# A nanobody against the helix and strand face of a DUF2188 protein

An isoleucine on one of the target's strands stood out at this site, because CDR1, CDR2 and CDR3 of the starting nanobody all converged on it. Beside it ran a helix bearing acidic and nonpolar side chains. The target was a DUF2188 domain-containing protein from Cupriavidus.

Target sequence: MPNVHVVPSGGKWKVEVERGTQDTPTYDSEDAAIVAATALARKLQGELLVHGADGAIRIRNSFGNDARDVRR

Starting nanobody: QVQLVESGGGLVQTGDSLRLSCAASGRTSSIKIMGWFRQAPGKERELVAAILRIVDLTYYADFAKGRFTISRDNAKNMLYLRMSSLKPEDTAVYYCAADTEYAGWTDAEDYDYWGQGTQVTVSS

This is the structural model for those sequences.
């Protein structure tokens, strides 16, 4: 399940994909980062994780819910 | 700087539905997350559901899943909670809350602004 992280970084926000590319975009607002990260997590059917300055996860949302898994 | 006013509480019977509303006023553009909490007598305030302002993401407590629906209308600065299949265990004061800093969405401590609460009583 690919995880998409919103991470504060020096007064800006980065959007990082686990096991993805190392070139991550930065955003001047947390709202913009969350909009971008949400769209990406939805496309990848992964999880959105929004981090606080202390590293703790503040918001977590899964788009790949077990309730929609019809395979065995 | 944000004011929240709940409405829609009342006395209902087991199995009934009820829709709660919360009107936000003041600096509503600063709101990042809104949520519904409830507090039963002798218990701590607990999350019912939360929703982000900027994207359509929701979180539900386990007891609310399948029975309650949070929604919002950003143009009207309204938050809603539609509750169905109500049980006596749902009896509580229901609070509207707003977070302005993306501090989190499950813990009451992370919310900056609170309404006065609206009583919901579900009789057996």
């Amino acid at each position: 399940m690919p995880n998409v992280h919103v991470v504060p970084s020096g007064g800006k926000w980065k959007v990082e994909v686990e096991r993805g590319t190392q070139d991550t975009p930065t955003y001047d607002s947390e709202d913009a980062a969350i909009v971008a990260a949400t769209a990406l997590a939805r496309k990848l059917q992964g999880e959105l994780l929004v981090h606080g300055a202390d590293g703790a996860i503040r918001i977590r949302n899964s788009f790949g819910n077990d309730a929609r898994d019809v395979r065995r | 700087q944000v004011q929240l006013v709940e409405s829609g509480g009342g006395l209902v019977q087991t199995g009934d539905s009820l829709r709660l509303s919360c009107a936000a006023s003041g600096r509503t553009s600063s709101i990042k997350i809104m949520g519904w909490f409830r507090q039963a007598p002798g218990k701590e305030r607990e999350l019912v559901a939360a929703i982000l302002r900027i994207v359509d993401l929701t979180y539900y407590a386990d007891f609310a899943k399948g029975r309650f629906t949070i929604s919002r209308d950003n143009a009207k600065n309204m938050l809603y909670l539609r509750m169905s299949s109500l049980k006596p265990e749902d009896t509580a004061v229901y609070y509207c809350a707003a977070d302005t800093e993306y501090a989190g969405w499950t813990d009451a401590e992370d919310y900056d602004y609170w309404g006065q609460g609206t009583q919901v009583t579900v009789s057996s």

Every structure and change in binding here was computed, not measured. Numbering runs sequentially along each chain rather than following an antibody scheme. All replacements were in the nanobody, and each trial built on the best design so far, the parent.

## The loops around target Ile59

For Leu52Val + Glu101Gly, predicted affinity fell sharply from the parent's, and no reliable binding mode emerged. Leu52 in CDR2 had rested on target Ile59, while Glu101 in CDR3 only grazed target Glu30. Valine may have been too short, or glycine may have loosened its loop.

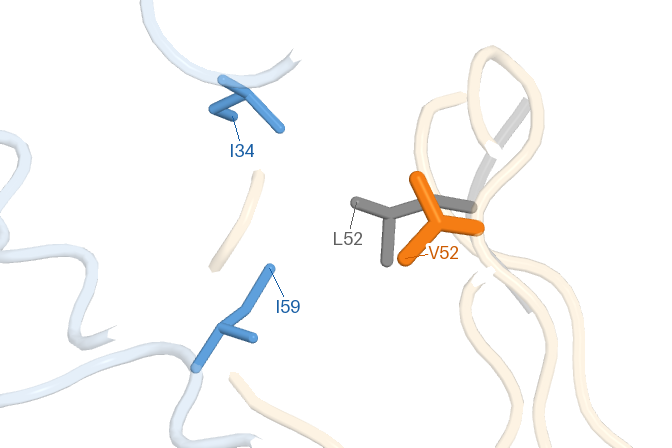
Leu52Val near target Ile34 and Ile59, with the old side chain gray, the new one orange and target residues blue. Each close-up shows one of several predicted models, with close polar atoms joined by dashes; some don't hold up in repeat predictions, and the text doesn't count them.

Think of Ile33Arg + Tyr102Leu as a major downgrade to predicted binding. Ile33 in CDR1 had touched target Ile59. Tyr102 in CDR3 had lain against target Glu30, Asp31, Ile34 and Ile59, hydrogen bonding to Asp31. Leucine cannot make that bond, and arginine brought charge to a greasy contact, so either could explain the uncertain placement.

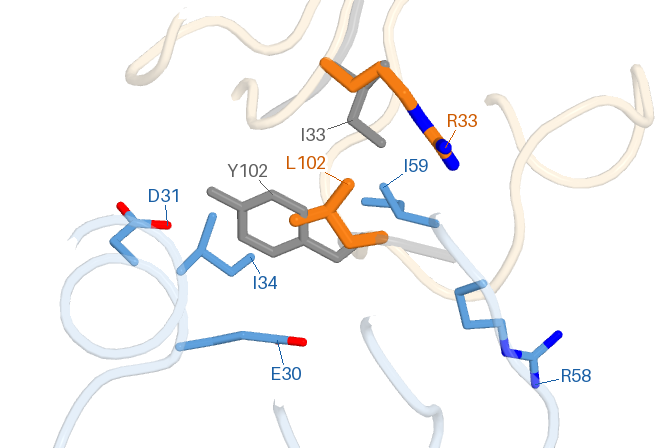
Tyr102Leu + Ile33Arg, overlaid on the earlier pose, with target Glu30, Asp31, Ile34, Arg58 and Ile59.

Glu101Thr + Tyr102Phe performed far worse than the parent in the prediction, again without a dependable pose. Phenylalanine kept the ring but lacked the hydroxyl suited to target Asp31. That seemed a likelier cause than changing the peripheral Glu101.

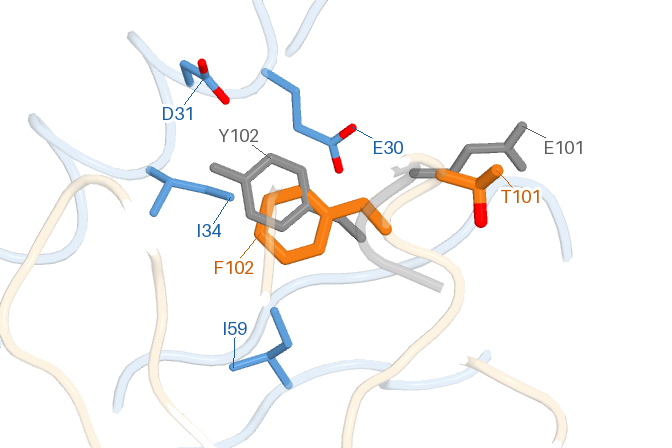
Tyr102Phe + Glu101Thr, overlaid on the earlier pose, with target Glu30, Asp31, Ile34 and Ile59.

With Tyr102Phe + Glu109Arg, computed affinity dropped steeply and the pose was unresolved. Nanobody Glu109 had made no lasting target contact. Seeing Tyr102Phe fare badly with different partners strengthened the case for the hydroxyl, although it was never removed alone.

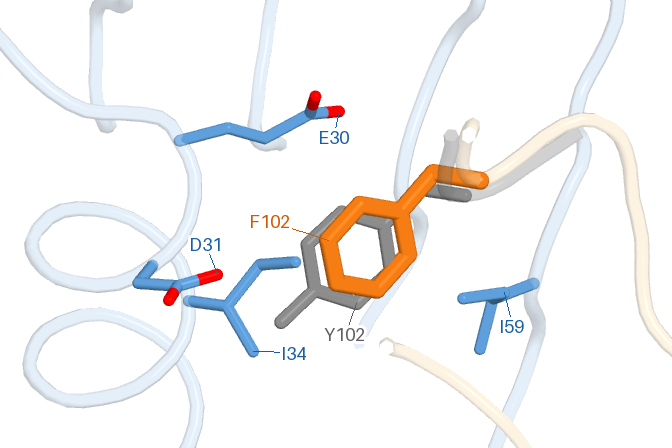
Tyr102Phe, overlaid on the earlier pose, beside target Glu30, Asp31, Ile34 and Ile59.

Leu57Tyr + Trp105Leu amounted to a large predicted downgrade, with no trustworthy complex. Leu57 in CDR2 had nestled against target Thr38, Asn61 and Phe63, and Trp105 in CDR3 against target Ile59. Tyrosine may have crowded the first spot, or leucine underfilled the second.

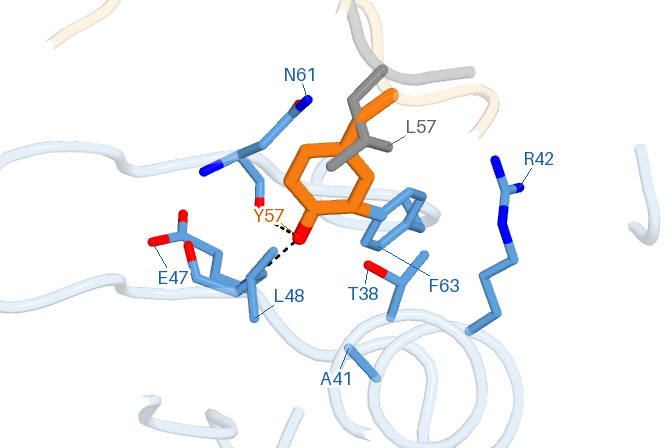
Leu57Tyr near target Thr38, Leu48, Asn61 and Phe63.

## CDR2 and CDR3 across the helix and strand

Leu57Ile + Tyr59Phe was predicted to outperform the parent, and both replacements were carried forward. Ile57 kept leucine's contacts with target Thr38, Asn61 and Phe63, while neither ring at nanobody position 59 touched the target consistently. The contacts did not explain the gain, though isoleucine's branching may have fitted better.

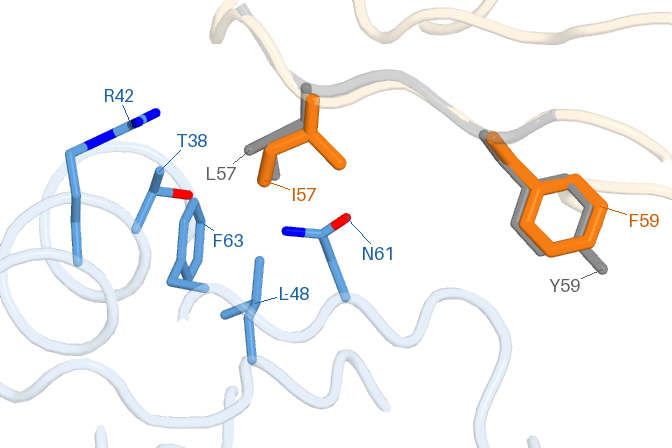
Leu57Ile + Tyr59Phe with target Thr38, Arg42, Leu48, Asn61 and Phe63.

For Tyr102Met + Trp105Phe, modelled affinity fell far below the new parent's, leaving the orientation uncertain. Methionine offered neither a ring for target Ile34 and Ile59 nor a donor for target Asp31. Phenylalanine also shrank the side chain facing target Ile59, so both replacements were suspects.

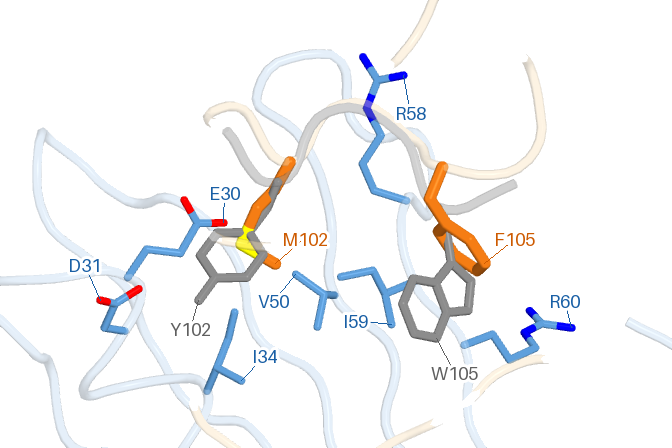
Tyr102Met + Trp105Phe, overlaid on the earlier pose, with target Asp31, Ile34, Arg58 and Ile59.

Leu52Arg + Ile57Leu counted as a severe downgrade to expected binding and yielded no convincing pose. Leu57 had been tolerated in the starting nanobody. Suspicion therefore fell on Arg52, which put a long, charged side chain where leucine had met the nonpolar target Ile59.

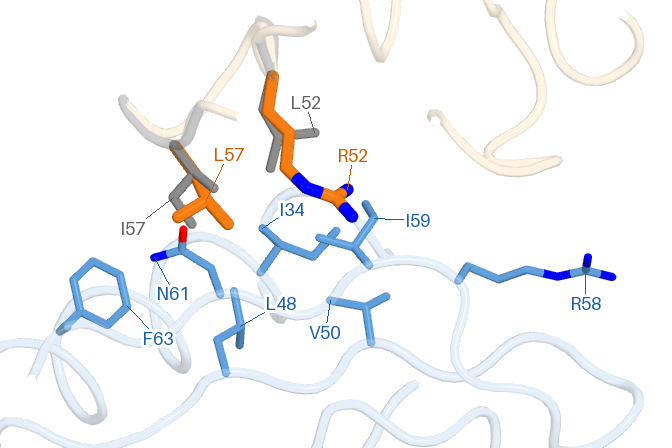
Ile57Leu + Leu52Arg, overlaid on the earlier pose, with target Ile34, Ile59, Asn61 and Phe63.

Val55Ala + Thr58Met did much worse than the parent computationally and could not be placed reliably. In CDR2, Val55 had sat against Val35 and Thr38 of the target helix, while Thr58 only brushed target Asn61. Alanine plausibly left a gap, though methionine may have contributed.

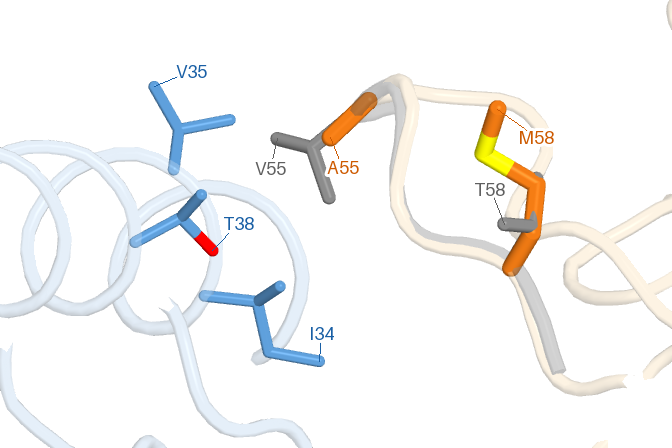
Val55Ala + Thr58Met, overlaid on the earlier pose, with target Ile34, Val35 and Thr38.

With Val55Tyr + Trp105Phe, predicted affinity plunged and no clear pose remained. Tyrosine was probably too bulky for valine's seat on target Val35 and Thr38. However, Trp105Phe had already appeared in a poor variant and could also have been responsible.

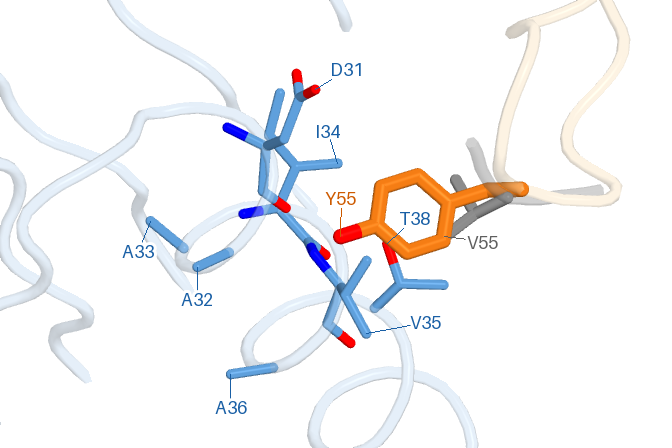
Val55Tyr, overlaid on the earlier pose, near target Asp31, Ile34, Val35 and Thr38.

Think of Ile57Val + Ala103Leu as a large downgrade to modelled binding. The pose shifted, and the shorter Val57 kept target Asn61 and Phe63 but lost Thr38. In CDR3, Ala103's backbone hydrogen bond to target Arg58 gave way to a glancing contact from leucine. Either loss could have mattered.

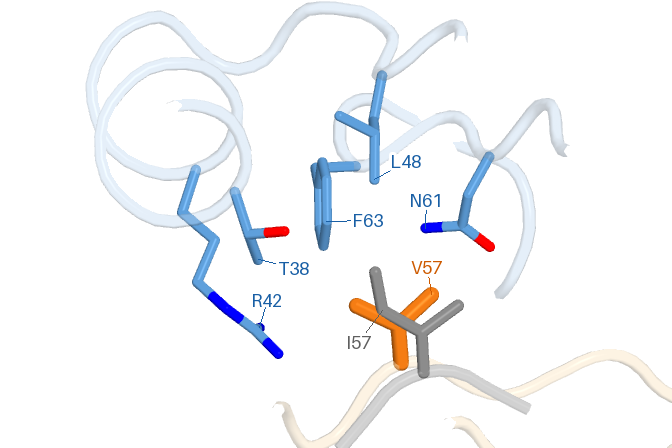
Ile57Val beside target Thr38, Asn61 and Phe63.

Ile54Val + Ala103Gln performed better than the parent in the prediction, and both replacements were kept. In CDR2, Val54 retained target Val35 and added Asp31, perhaps because a smaller residue let the loop settle closer. Nanobody Ile33 regained contact with target Ile59. Gln103 only skimmed target Arg58, suggesting that alanine's backbone bond was dispensable.

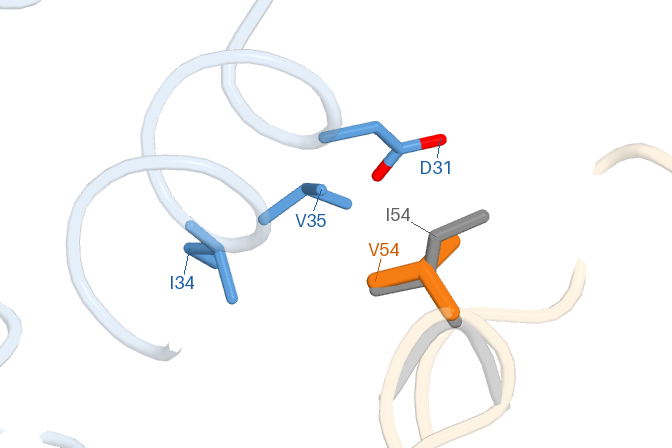
Ile54Val beside target Asp31, Ile34 and Val35.

## The strand edge and neighboring contacts

For Phe59Tyr + Trp105Arg, computed affinity fell below the parent's. Arg105 kept tryptophan's contact with target Ile59, and it leaned on target Arg58 and hydrogen bonded to its backbone. The restored Tyr59 lightly touched target Ile59, Arg60 and Asn61, but nanobody Ile33 lost target Ile59. The new contacts evidently did not secure a gain.

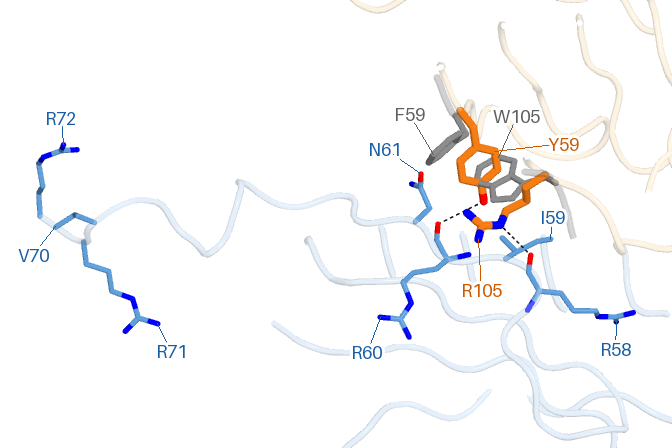
Trp105Arg + Phe59Tyr with target Arg58, Ile59, Arg60, Asn61 and Arg72.

Asp56Pro + Gln103Ser was a downgrade to predicted binding. Proline lost Asp56's faint contact with target Arg42 and may have constrained CDR2, while serine grazed target Arg58 as glutamine had. Nanobody Lys32 gained packing against target Asp31, but nanobody Ile33 left target Ile59.

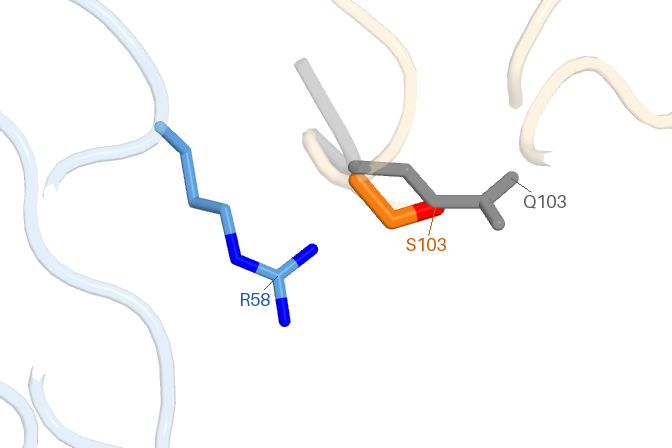
Gln103Ser beside target Arg58.

Val54Lys + Trp105Glu was predicted to perform far worse than the parent and found no credible pose. Lysine replaced a compact contact with target Asp31 and Val35, and may have been too long despite the nearby acid. Glutamate put a carboxylate where tryptophan had covered target Ile59, probably a poor match.

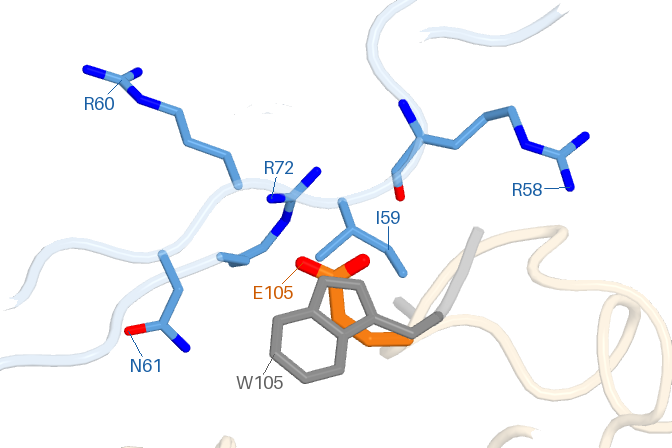
Trp105Glu near target Arg58, Ile59, Arg60, Asn61 and Arg72.

With Asp99Glu + Trp105Arg, predicted affinity rose, making this the new parent. Arg105 lay against target Ile59 and Arg72, hydrogen bonding to target Asn61 and the backbones of target Arg60 and Arg72, although nanobody Ile33 lost target Ile59. Neither acid at CDR3 position 99 held a target contact. Since Trp105Arg had fared worse alongside Phe59Tyr, its value seemed to depend on context, with Glu99 or Phe59 perhaps helping position it.

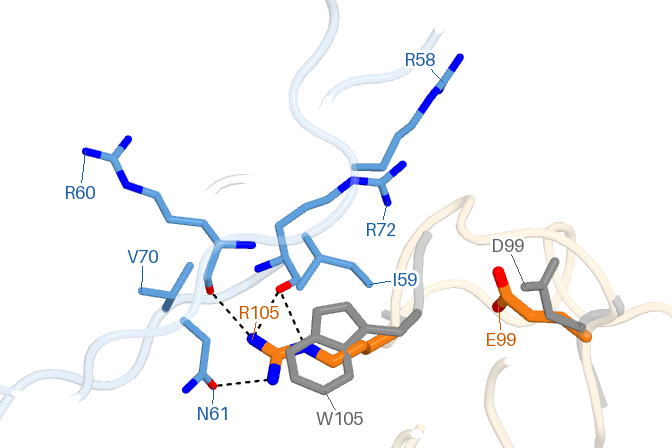
Trp105Arg + Asp99Glu with target Ile59, Arg60, Asn61 and Arg72.

Val55Leu + Asp110Gln came out as a major downgrade to computed binding. Leu55 kept target Val35 and Thr38 and added Ile34, while nanobody Tyr102 gained packing against target Asp31. However, neutral glutamine gave up the CDR3 salt bridge from Asp110 to target Arg72. That loss, or crowding by leucine, probably outweighed the additions.

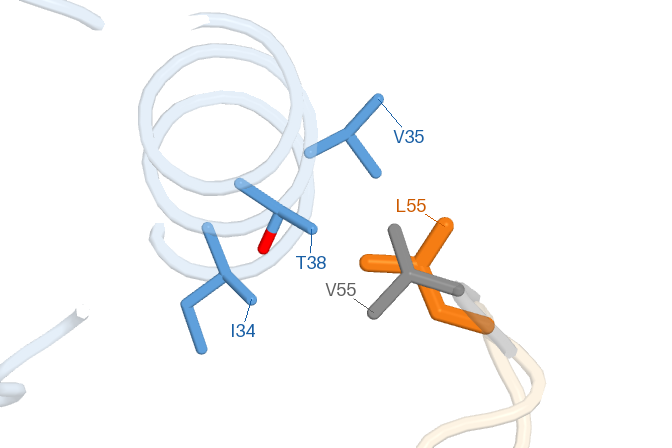
Val55Leu beside target Ile34, Val35 and Thr38.

## The whole interface

The best design carried Ile54Val + Leu57Ile + Tyr59Phe + Asp99Glu + Ala103Gln + Trp105Arg. It was predicted to bind far better than the start, with a confidently modelled interface.

Final nanobody: QVQLVESGGGLVQTGDSLRLSCAASGRTSSIKIMGWFRQAPGKERELVAAILRVVDITFYADFAKGRFTISRDNAKNMLYLRMSSLKPEDTAVYYCAAETEYQGRTDAEDYDYWGQGTQVTVSS

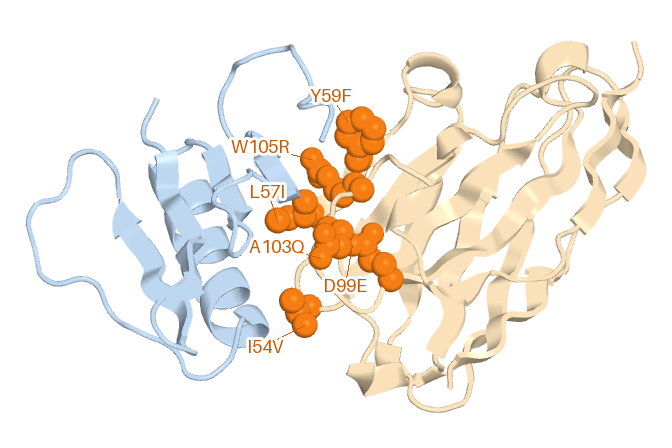
The final complex, with the target pale blue, the nanobody pale orange and side chains differing from the start as orange spheres.

Replacements came in pairs, so individual preferences remain inferences. At the center, the predictions favored covering target Ile59 with nanobody Leu52 and Tyr102, the tyrosine also hydrogen bonding to target Asp31. That acid formed salt bridges with nanobody Lys32 and Arg53. Along the target helix, compact branched residues were favored: Val54 and Val55 against target Val35, and Ile57 spanning target Thr38, Asn61 and Phe63.

Toward the target's tail, the predictions favored a long hydrogen bond donor, nanobody Arg105, in the company of Glu99 and Phe59, the latter resting on target Arg71. Target Arg72 took salt bridges from nanobody Asp107 and Asp110 and a backbone hydrogen bond from Gln103.

The predictions argued against replacing nanobody Tyr102 or Leu52, resizing Val55, shortening Ile57, putting leucine, phenylalanine or glutamate at position 105, or neutralizing Asp110.